Q: The target is a PqqD family protein from Sphingomonadales, and the binder is a nanobody.

Target: MHATFVRAPDVPTAEFGDELAVMDLKSGAYIAFNRTAADIWKLLESPRSLEQLCETLERQYRIDPERCREDVEGLLRELEQMGVIHRRDG

Starting design: EVQLVESGGGLVQPGGSLRLSCAASGRGYGRYGIGWFRQAPGKGRELVASISSNVLVSYYPDSVEGRFTISRDNAKRMVYLQMNSLRAEDTAVYYCAAQEGIDDDSEVDYWGQGTQVTVSS

This is the structural model for those sequences.
Amino acid sequence: MHATFVRAPDVPTAEFGDELAVMDLKSGAYIAFNRTAADIWKLLESPRSLEQLCETLERQYRIDPERCREDVEGLLRELEQMGVIHRRDG
Amino acid sequence: EVQLVESGGGLVQPGGSLRLSCAASGRGYGRYGIGWFRQAPGKGRELVASISSNVLVSYYPDSVEGRFTISRDNAKRMVYLQMNSLRAEDTAVYYCAAQEGIDDDSEVDYWGQGTQVTVSS
Repeated sequence: MHATFVRAPDVPTAEFGDELAVMDLKSGAYIAFNRTAADIWKLLESPRSLEQLCETLERQYRIDPERCREDVEGLLRELEQMGVIHRRDG
Repeated sequence: EVQLVESGGGLVQPGGSLRLSCAASGRGYGRYGIGWFRQAPGKGRELVASISSNVLVSYYPDSVEGRFTISRDNAKRMVYLQMNSLRAEDTAVYYCAAQEGIDDDSEVDYWGQGTQVTVSS
């Protein structure tokens, strides 16, 4: 049984040139995403597990699996803390 | 323990730009988000930008209105704050900080000593 993550409803986003910005609903501040984080954000339109996110990113970017898992775990923790994604224990 | 040393502060005219640097050393640096805080006279410290340890995301409060950009080079253990379109209200002591997360509610475990930025004509 693996937890999944999905975007919170009605989270505003904006593109600024090559960057994606996501509004932090708690504070009105914004989160700037690099390219990899923006890809993860797109995948979270649907519920995804950590494993599903890592598998997709490893294929796309050809990165070390252990590093990918650490980076994605860190990102998910930050986004959940800010309230822009929801954890779903499945 | 993480040590943080800021530099790059100074006097600048309104509308100008300034780039602050934060040199980091010590064990555990790579697990922290790094933030820039500022403290104007008579006020508390406020976060103005932060960046995650893996550099995937940066956080900006509404108050800086898109004028500041944080960047981080983990190989050199350096964090930078590019400040553009500076205004008198940006006058403050700026601190580099090692945080348990990147938002304004995150606990700070280590502070630098600060660098003064003064915006005056």

How does this design sit?

A: Structures and outcomes here are all computed, not measured. Numbering runs sequentially along each chain, without an antibody scheme. The nanobody's Leu56, Ser58 and Tyr60, in CDR2 and the adjoining framework, form backbone hydrogen bonds with target Asn34, Ala32 and Tyr30. In CDR3, Ile102 and Asp103 rest against a target helix at Met82.

Q: What happens with the nanobody mutations glycine 33 to alanine and leucine 56 to tryptophan?

A: Predicted binding is stronger, and this mutant becomes the current lead. Trp56 keeps leucine's contacts with target Thr36, Asp71 and Leu75 and adds packing against Asn34, Ile40 and Val72. Its broad ring probably fills more space between the helices. Ala33, in CDR1, makes no lasting contact, though neither mutation is tested alone.

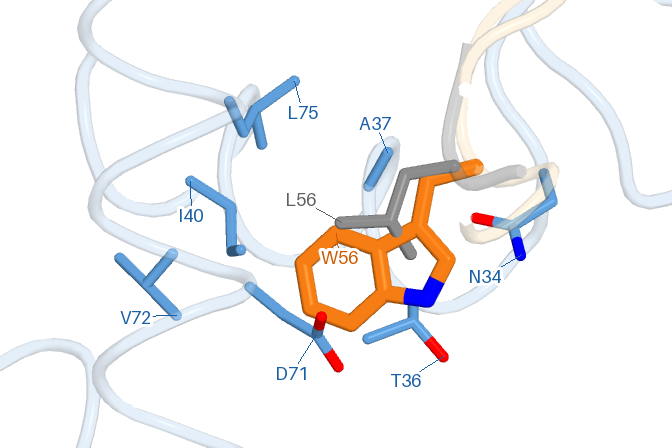
Leucine 56 (gray) to tryptophan (orange), with target residues including Ile40, Val72 and Leu75 in blue. The close-ups each come from a single predicted structure, whose polar contacts are dashed; only those that persist from model to model count as bonds in the text.

Q: And tyrosine 59 to glutamine?

A: It is strongly disfavored by the calculation. Gln59 still meets target Ala29 and Met82, but the binder's Asp103 loses Met82. An aromatic ring probably suits this nonpolar patch better than an amide.

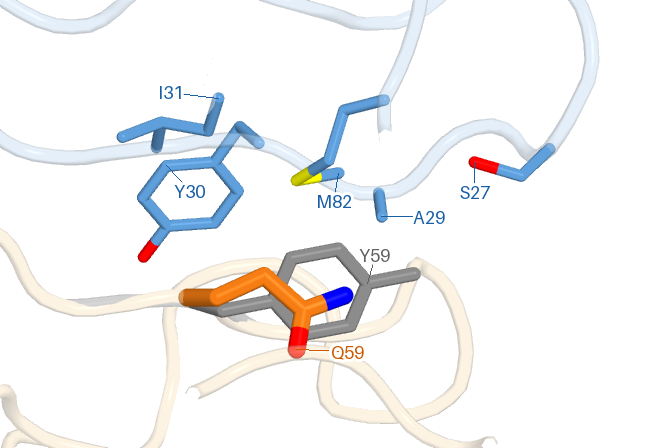
Tyrosine 59 to glutamine, with target Ala29 and Met82.

Q: What about tryptophan 56 to histidine?

A: The mutant comes out far behind in the prediction. No reliable pose emerges, so contacts cannot explain the result.

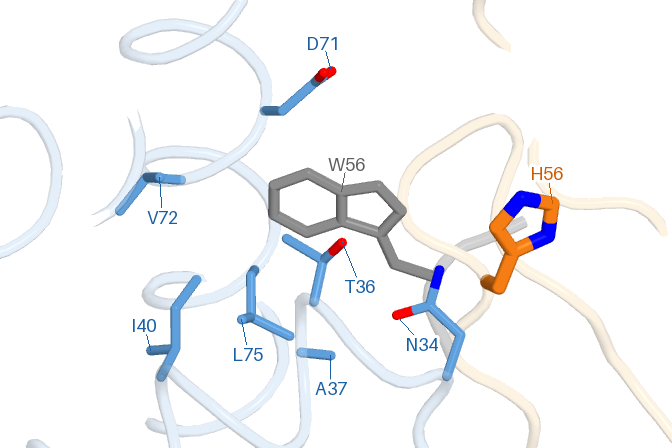
Tryptophan 56 to histidine, laid onto the earlier pose, with target Ile40 and Leu75.

Q: Asparagine 54 to glycine, glycine 101 to phenylalanine and aspartate 103 to arginine?

A: Together they are predicted to impair binding greatly. Phe101 gains packing against target Arg77 and Glu78, but Gly54 gives up a hydrogen bond to target Asp71, and Arg103 leaves Met82. Those losses may outweigh the gain.

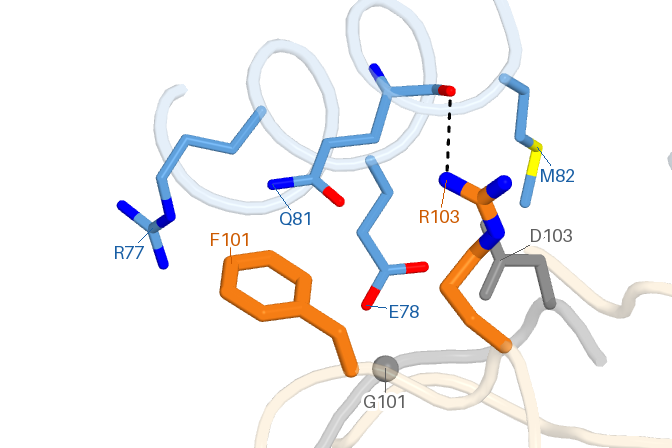
Aspartate 103 to arginine and glycine 101 to phenylalanine, with target Arg77, Glu78 and Met82.

Q: How does valine 57 to leucine fare?

A: It is predicted to be beneficial and joins the current lead. Both side chains touch target Ile31, Phe33 and Leu75, so the longer leucine presumably fits the same hydrophobic patch more snugly.

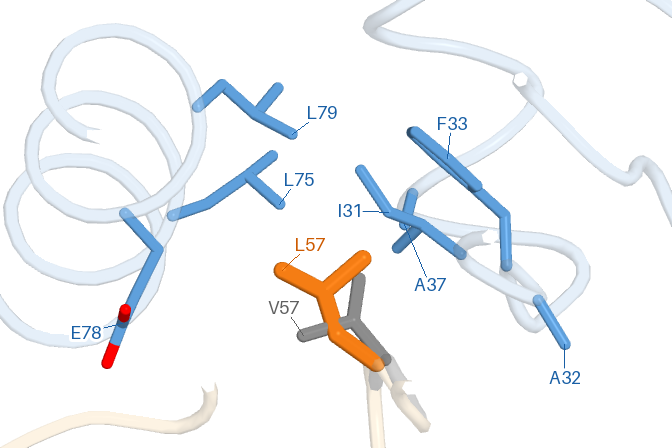
Valine 57 to leucine, with target Ile31, Phe33 and Leu75.

Q: Serine 58 to histidine with aspartate 103 to valine?

A: Predicted binding is weaker. His58 adds packing against target Ala32, but Val103 loses Met82. The nanobody shifts, breaking its hydrogen bonds from Asn54 to target Asp71 and from Tyr60 to target Tyr30.

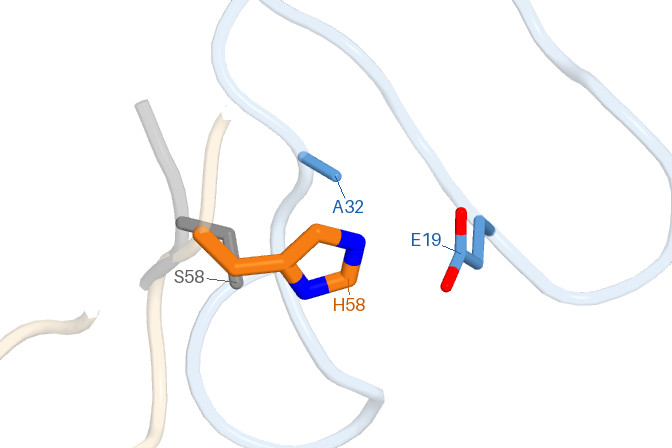
Serine 58 to histidine, with target Glu19 and Ala32.

Q: What of tryptophan 56 to leucine with aspartate 103 to serine?

A: The calculation strongly disfavors the pair. Leu56 lacks tryptophan's contacts with target Ile40, Asp71 and Val72, while Ser103 leaves Met82 and only grazes target Asp24. The pose shifts, again costing the backbone bond to target Tyr30.

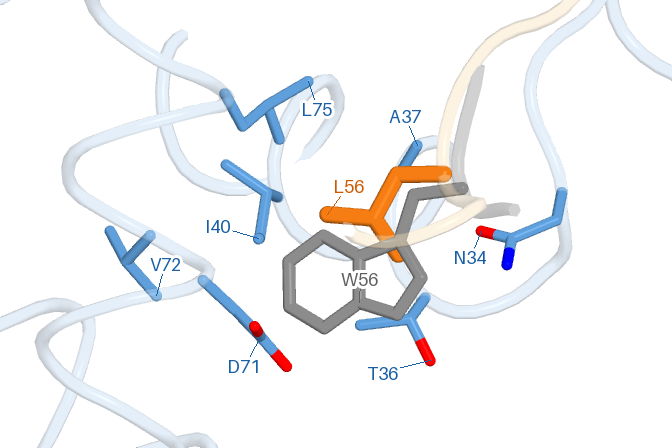
Tryptophan 56 to leucine, with target Ile40, Asp71 and Val72.

Q: Asparagine 54 to glutamine with tryptophan 56 to tyrosine?

A: Predicted binding is much weaker. The nanobody adopts a different pose, with Gln54 lying along the target helix from Asp71 to Glu78. Tyr56 abandons tryptophan's site and merely brushes Glu78. Either mutation could drive the rearrangement.

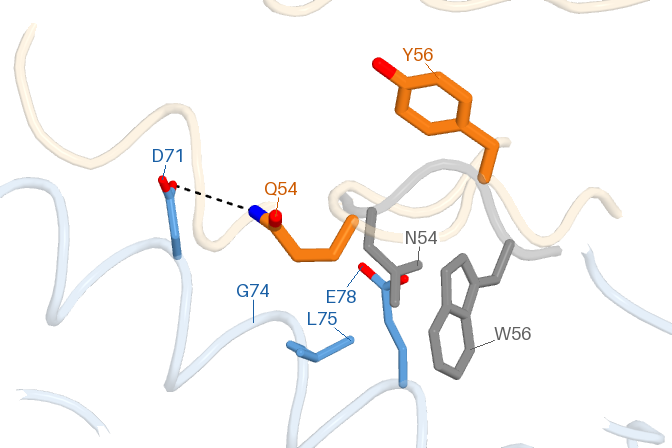
Tryptophan 56 to tyrosine and asparagine 54 to glutamine, with the old binder laid onto the new pose beside target Asp71 and Glu78.

Q: Serine 53 to arginine, valine 55 to glycine and aspartate 104 to proline?

A: This mutant comes out ahead in the prediction and becomes the current lead. The mutated residues' contacts do not explain why: Arg53 approaches the like-charged target Arg77, Gly55 only skims target Asn34, as valine does, and position 104 still has no stable contact. Elsewhere, Leu57 gains target Leu79 and Asp103 nears the like-charged target Glu78. Flexible glycine and rigid proline may adjust the loops.

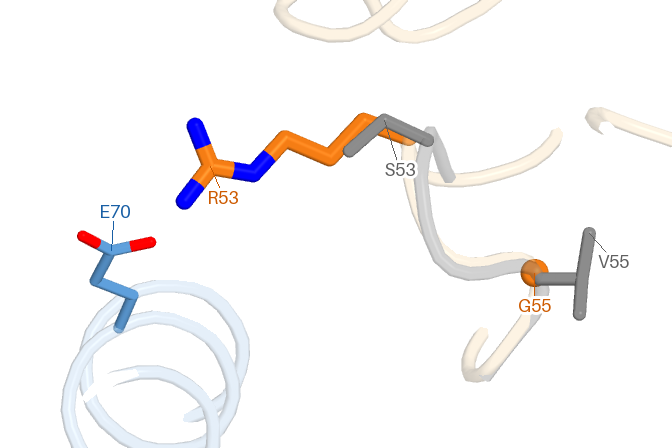
Serine 53 to arginine and valine 55 to glycine, with target Glu70.

Q: And serine 58 to glycine?

A: It is predicted to be neutral, so the current lead keeps serine. The bond to target Ala32 runs between backbones and survives without a side chain.

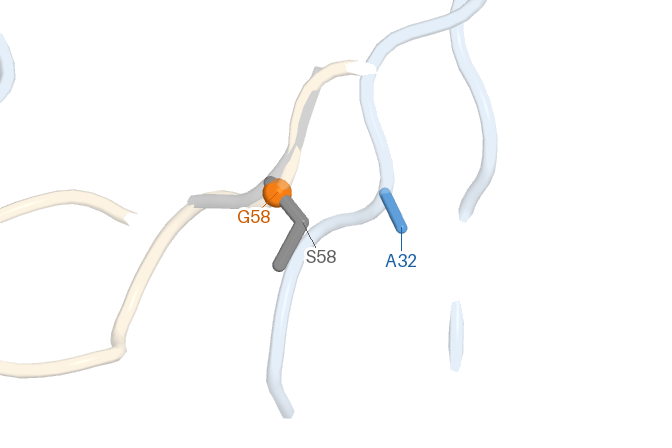
Serine 58 to glycine, with target Ala32.

Q: Tryptophan 56 to glutamine with aspartate 103 to tryptophan?

A: The pair is predicted to be highly deleterious. Gln56 hydrogen-bonds to target Thr36 but loses Ile40, Asp71, Val72 and Leu75. Trp103 adds contact with target Ile31 and a hydrogen bond to Glu78, which apparently cannot make up for the lost packing.

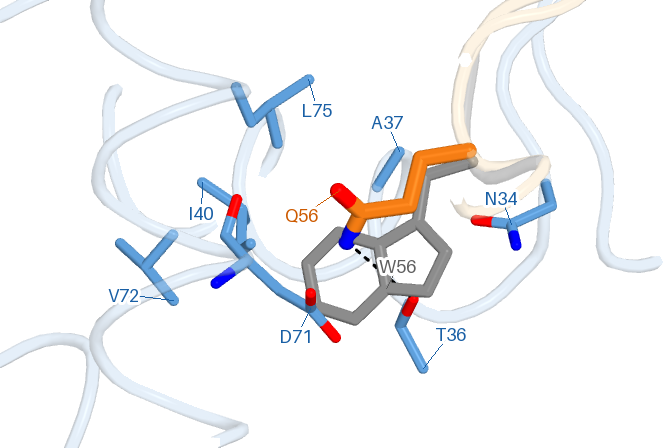
Tryptophan 56 to glutamine, with target Thr36, Ile40 and Leu75.

Q: What does tryptophan 56 to lysine do?

A: It is predicted to impair binding severely. Lys56 keeps the backbone bond but loses target Ile40, Val72 and Leu75, and the binder's Asn54 parts from target Asp71. A slender, charged chain seems a poor substitute for the ring, even beside an aspartate.

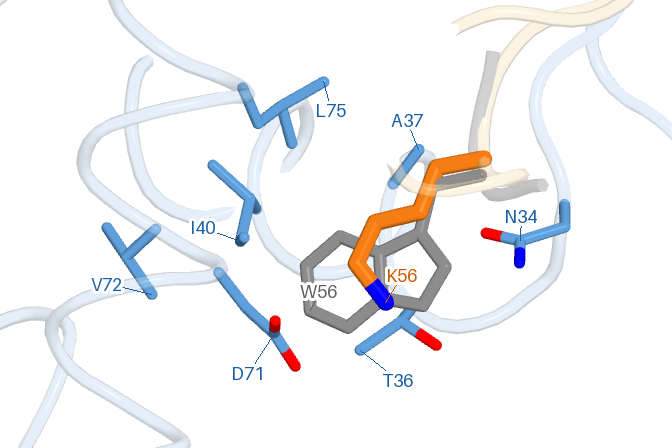
Tryptophan 56 to lysine, with target Ile40, Asp71 and Leu75.

Q: Arginine 53 to serine with tryptophan 56 to leucine?

A: This mutant falls behind in the prediction. Ser53 removes the like charge near target Arg77, but Leu56 gives up packing against target Asn34, Ile40 and Val72, which may matter more.

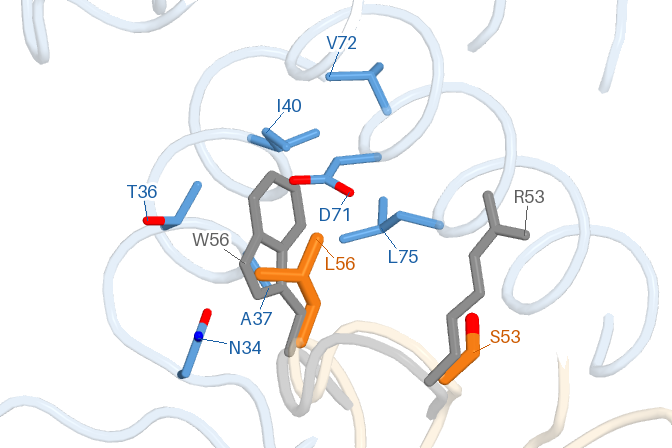
Tryptophan 56 to leucine and arginine 53 to serine, with target Asn34, Ile40 and Val72.

Q: Tryptophan 56 to phenylalanine, leucine 57 to valine and isoleucine 102 to phenylalanine?

A: Predicted binding is far weaker. Phe56 misses target Ile40 and Val72, and Val57 misses target Glu78 and Leu79. Phe102 gains target Ile31 but loses the backbone hydrogen bond to Glu78. Their separate costs are unknown.

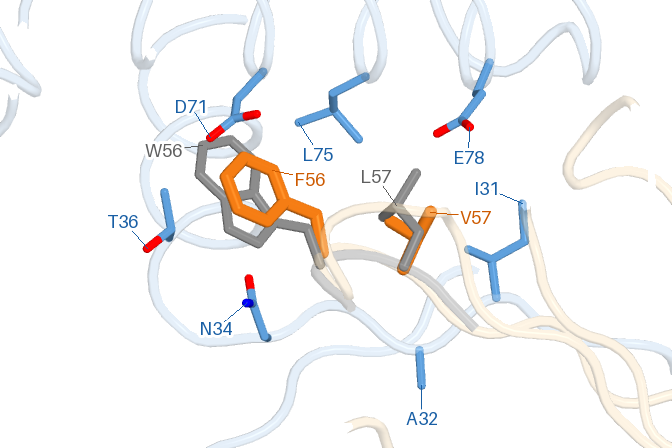
Tryptophan 56 to phenylalanine and leucine 57 to valine, with target Ile31, Asp71 and Leu75.

Q: How about serine 58 to leucine with aspartate 103 to leucine?

A: They are disfavored by the calculation. Leu58 adds packing against target Ala32, and Leu103 reaches target Gln81 while removing the like charge near Glu78. The binder's Ile102, however, loses target Met82, a possible cause.

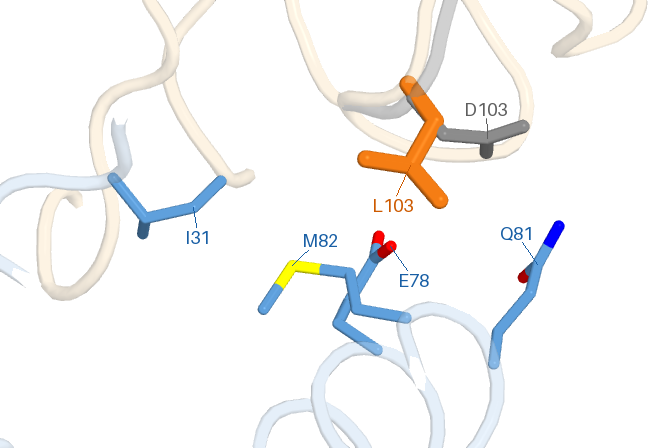
Aspartate 103 to leucine, with target Glu78, Gln81 and Met82.

Q: Glycine 55 to aspartate, tyrosine 59 to isoleucine and aspartate 103 to glutamate?

A: The combination is predicted to be deleterious. Position 55 still hardly meets target Asn34, Ile59 trades target Met82 for Ile31, and Leu57 loses target Ile31 and Glu78. Glu103 gains target Gln81 and a hydrogen bond to Met82's backbone, apparently too little to compensate.

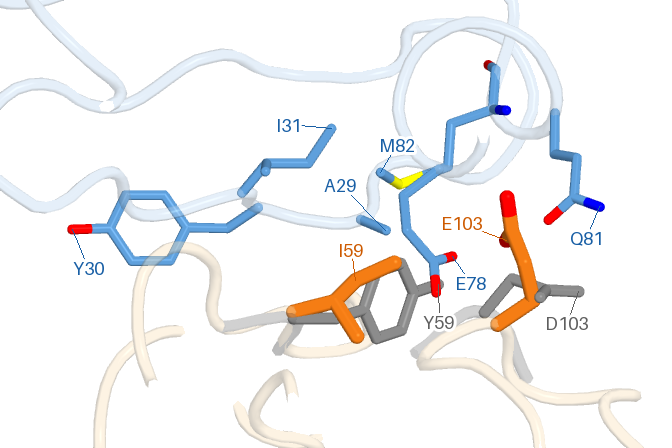
Tyrosine 59 to isoleucine and aspartate 103 to glutamate, with target Ile31, Gln81 and Met82.

Q: Which design is best overall?

A: The current lead, carrying Ala33, Arg53, Gly55, Trp56, Leu57 and Pro104. It comes out far ahead of the start in the prediction, with a confidently modelled interface.

Final design: EVQLVESGGGLVQPGGSLRLSCAASGRGYGRYAIGWFRQAPGKGRELVASISRNGWLSYYPDSVEGRFTISRDNAKRMVYLQMNSLRAEDTAVYYCAAQEGIDPDSEVDYWGQGTQVTVSS

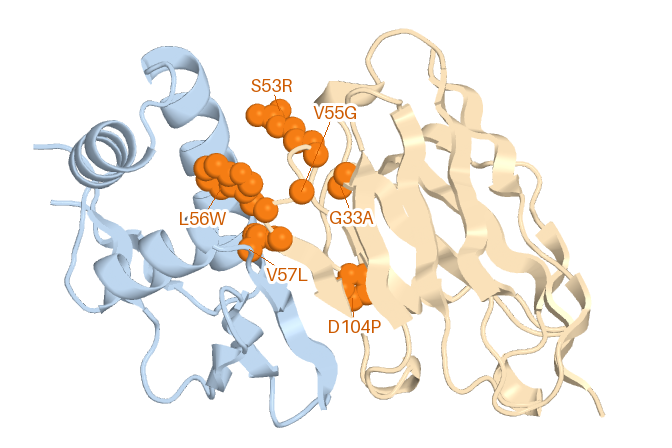
The final complex, with the target pale blue, the binder pale orange and side chains that differ from the start as orange spheres.

Q: What does this target want from a binder?

A: The predictions favor backbone pairing with target Tyr30, Ala32 and Asn34, supported by hydrophobic side chains. Above all, they favor tryptophan at binder position 56, reaching target Ile40 and Val72. They also prefer leucine at 57, against target Ile31, Phe33 and Leu75, and tyrosine at 59, over target Ala29 and Met82. The best design keeps polar Asn54 on target Asp71, and nonpolar Ile102 alongside Asp103 on target Met82, though these positions change only in combinations.

The calculation disfavors smaller or charged replacements for Trp56 and glutamine at 59. Serine or glycine suffices at 58, while bulkier residues there fall behind, at least when 103 also changes. New contacts gained at the expense of this core tend to leave predicted binding weaker.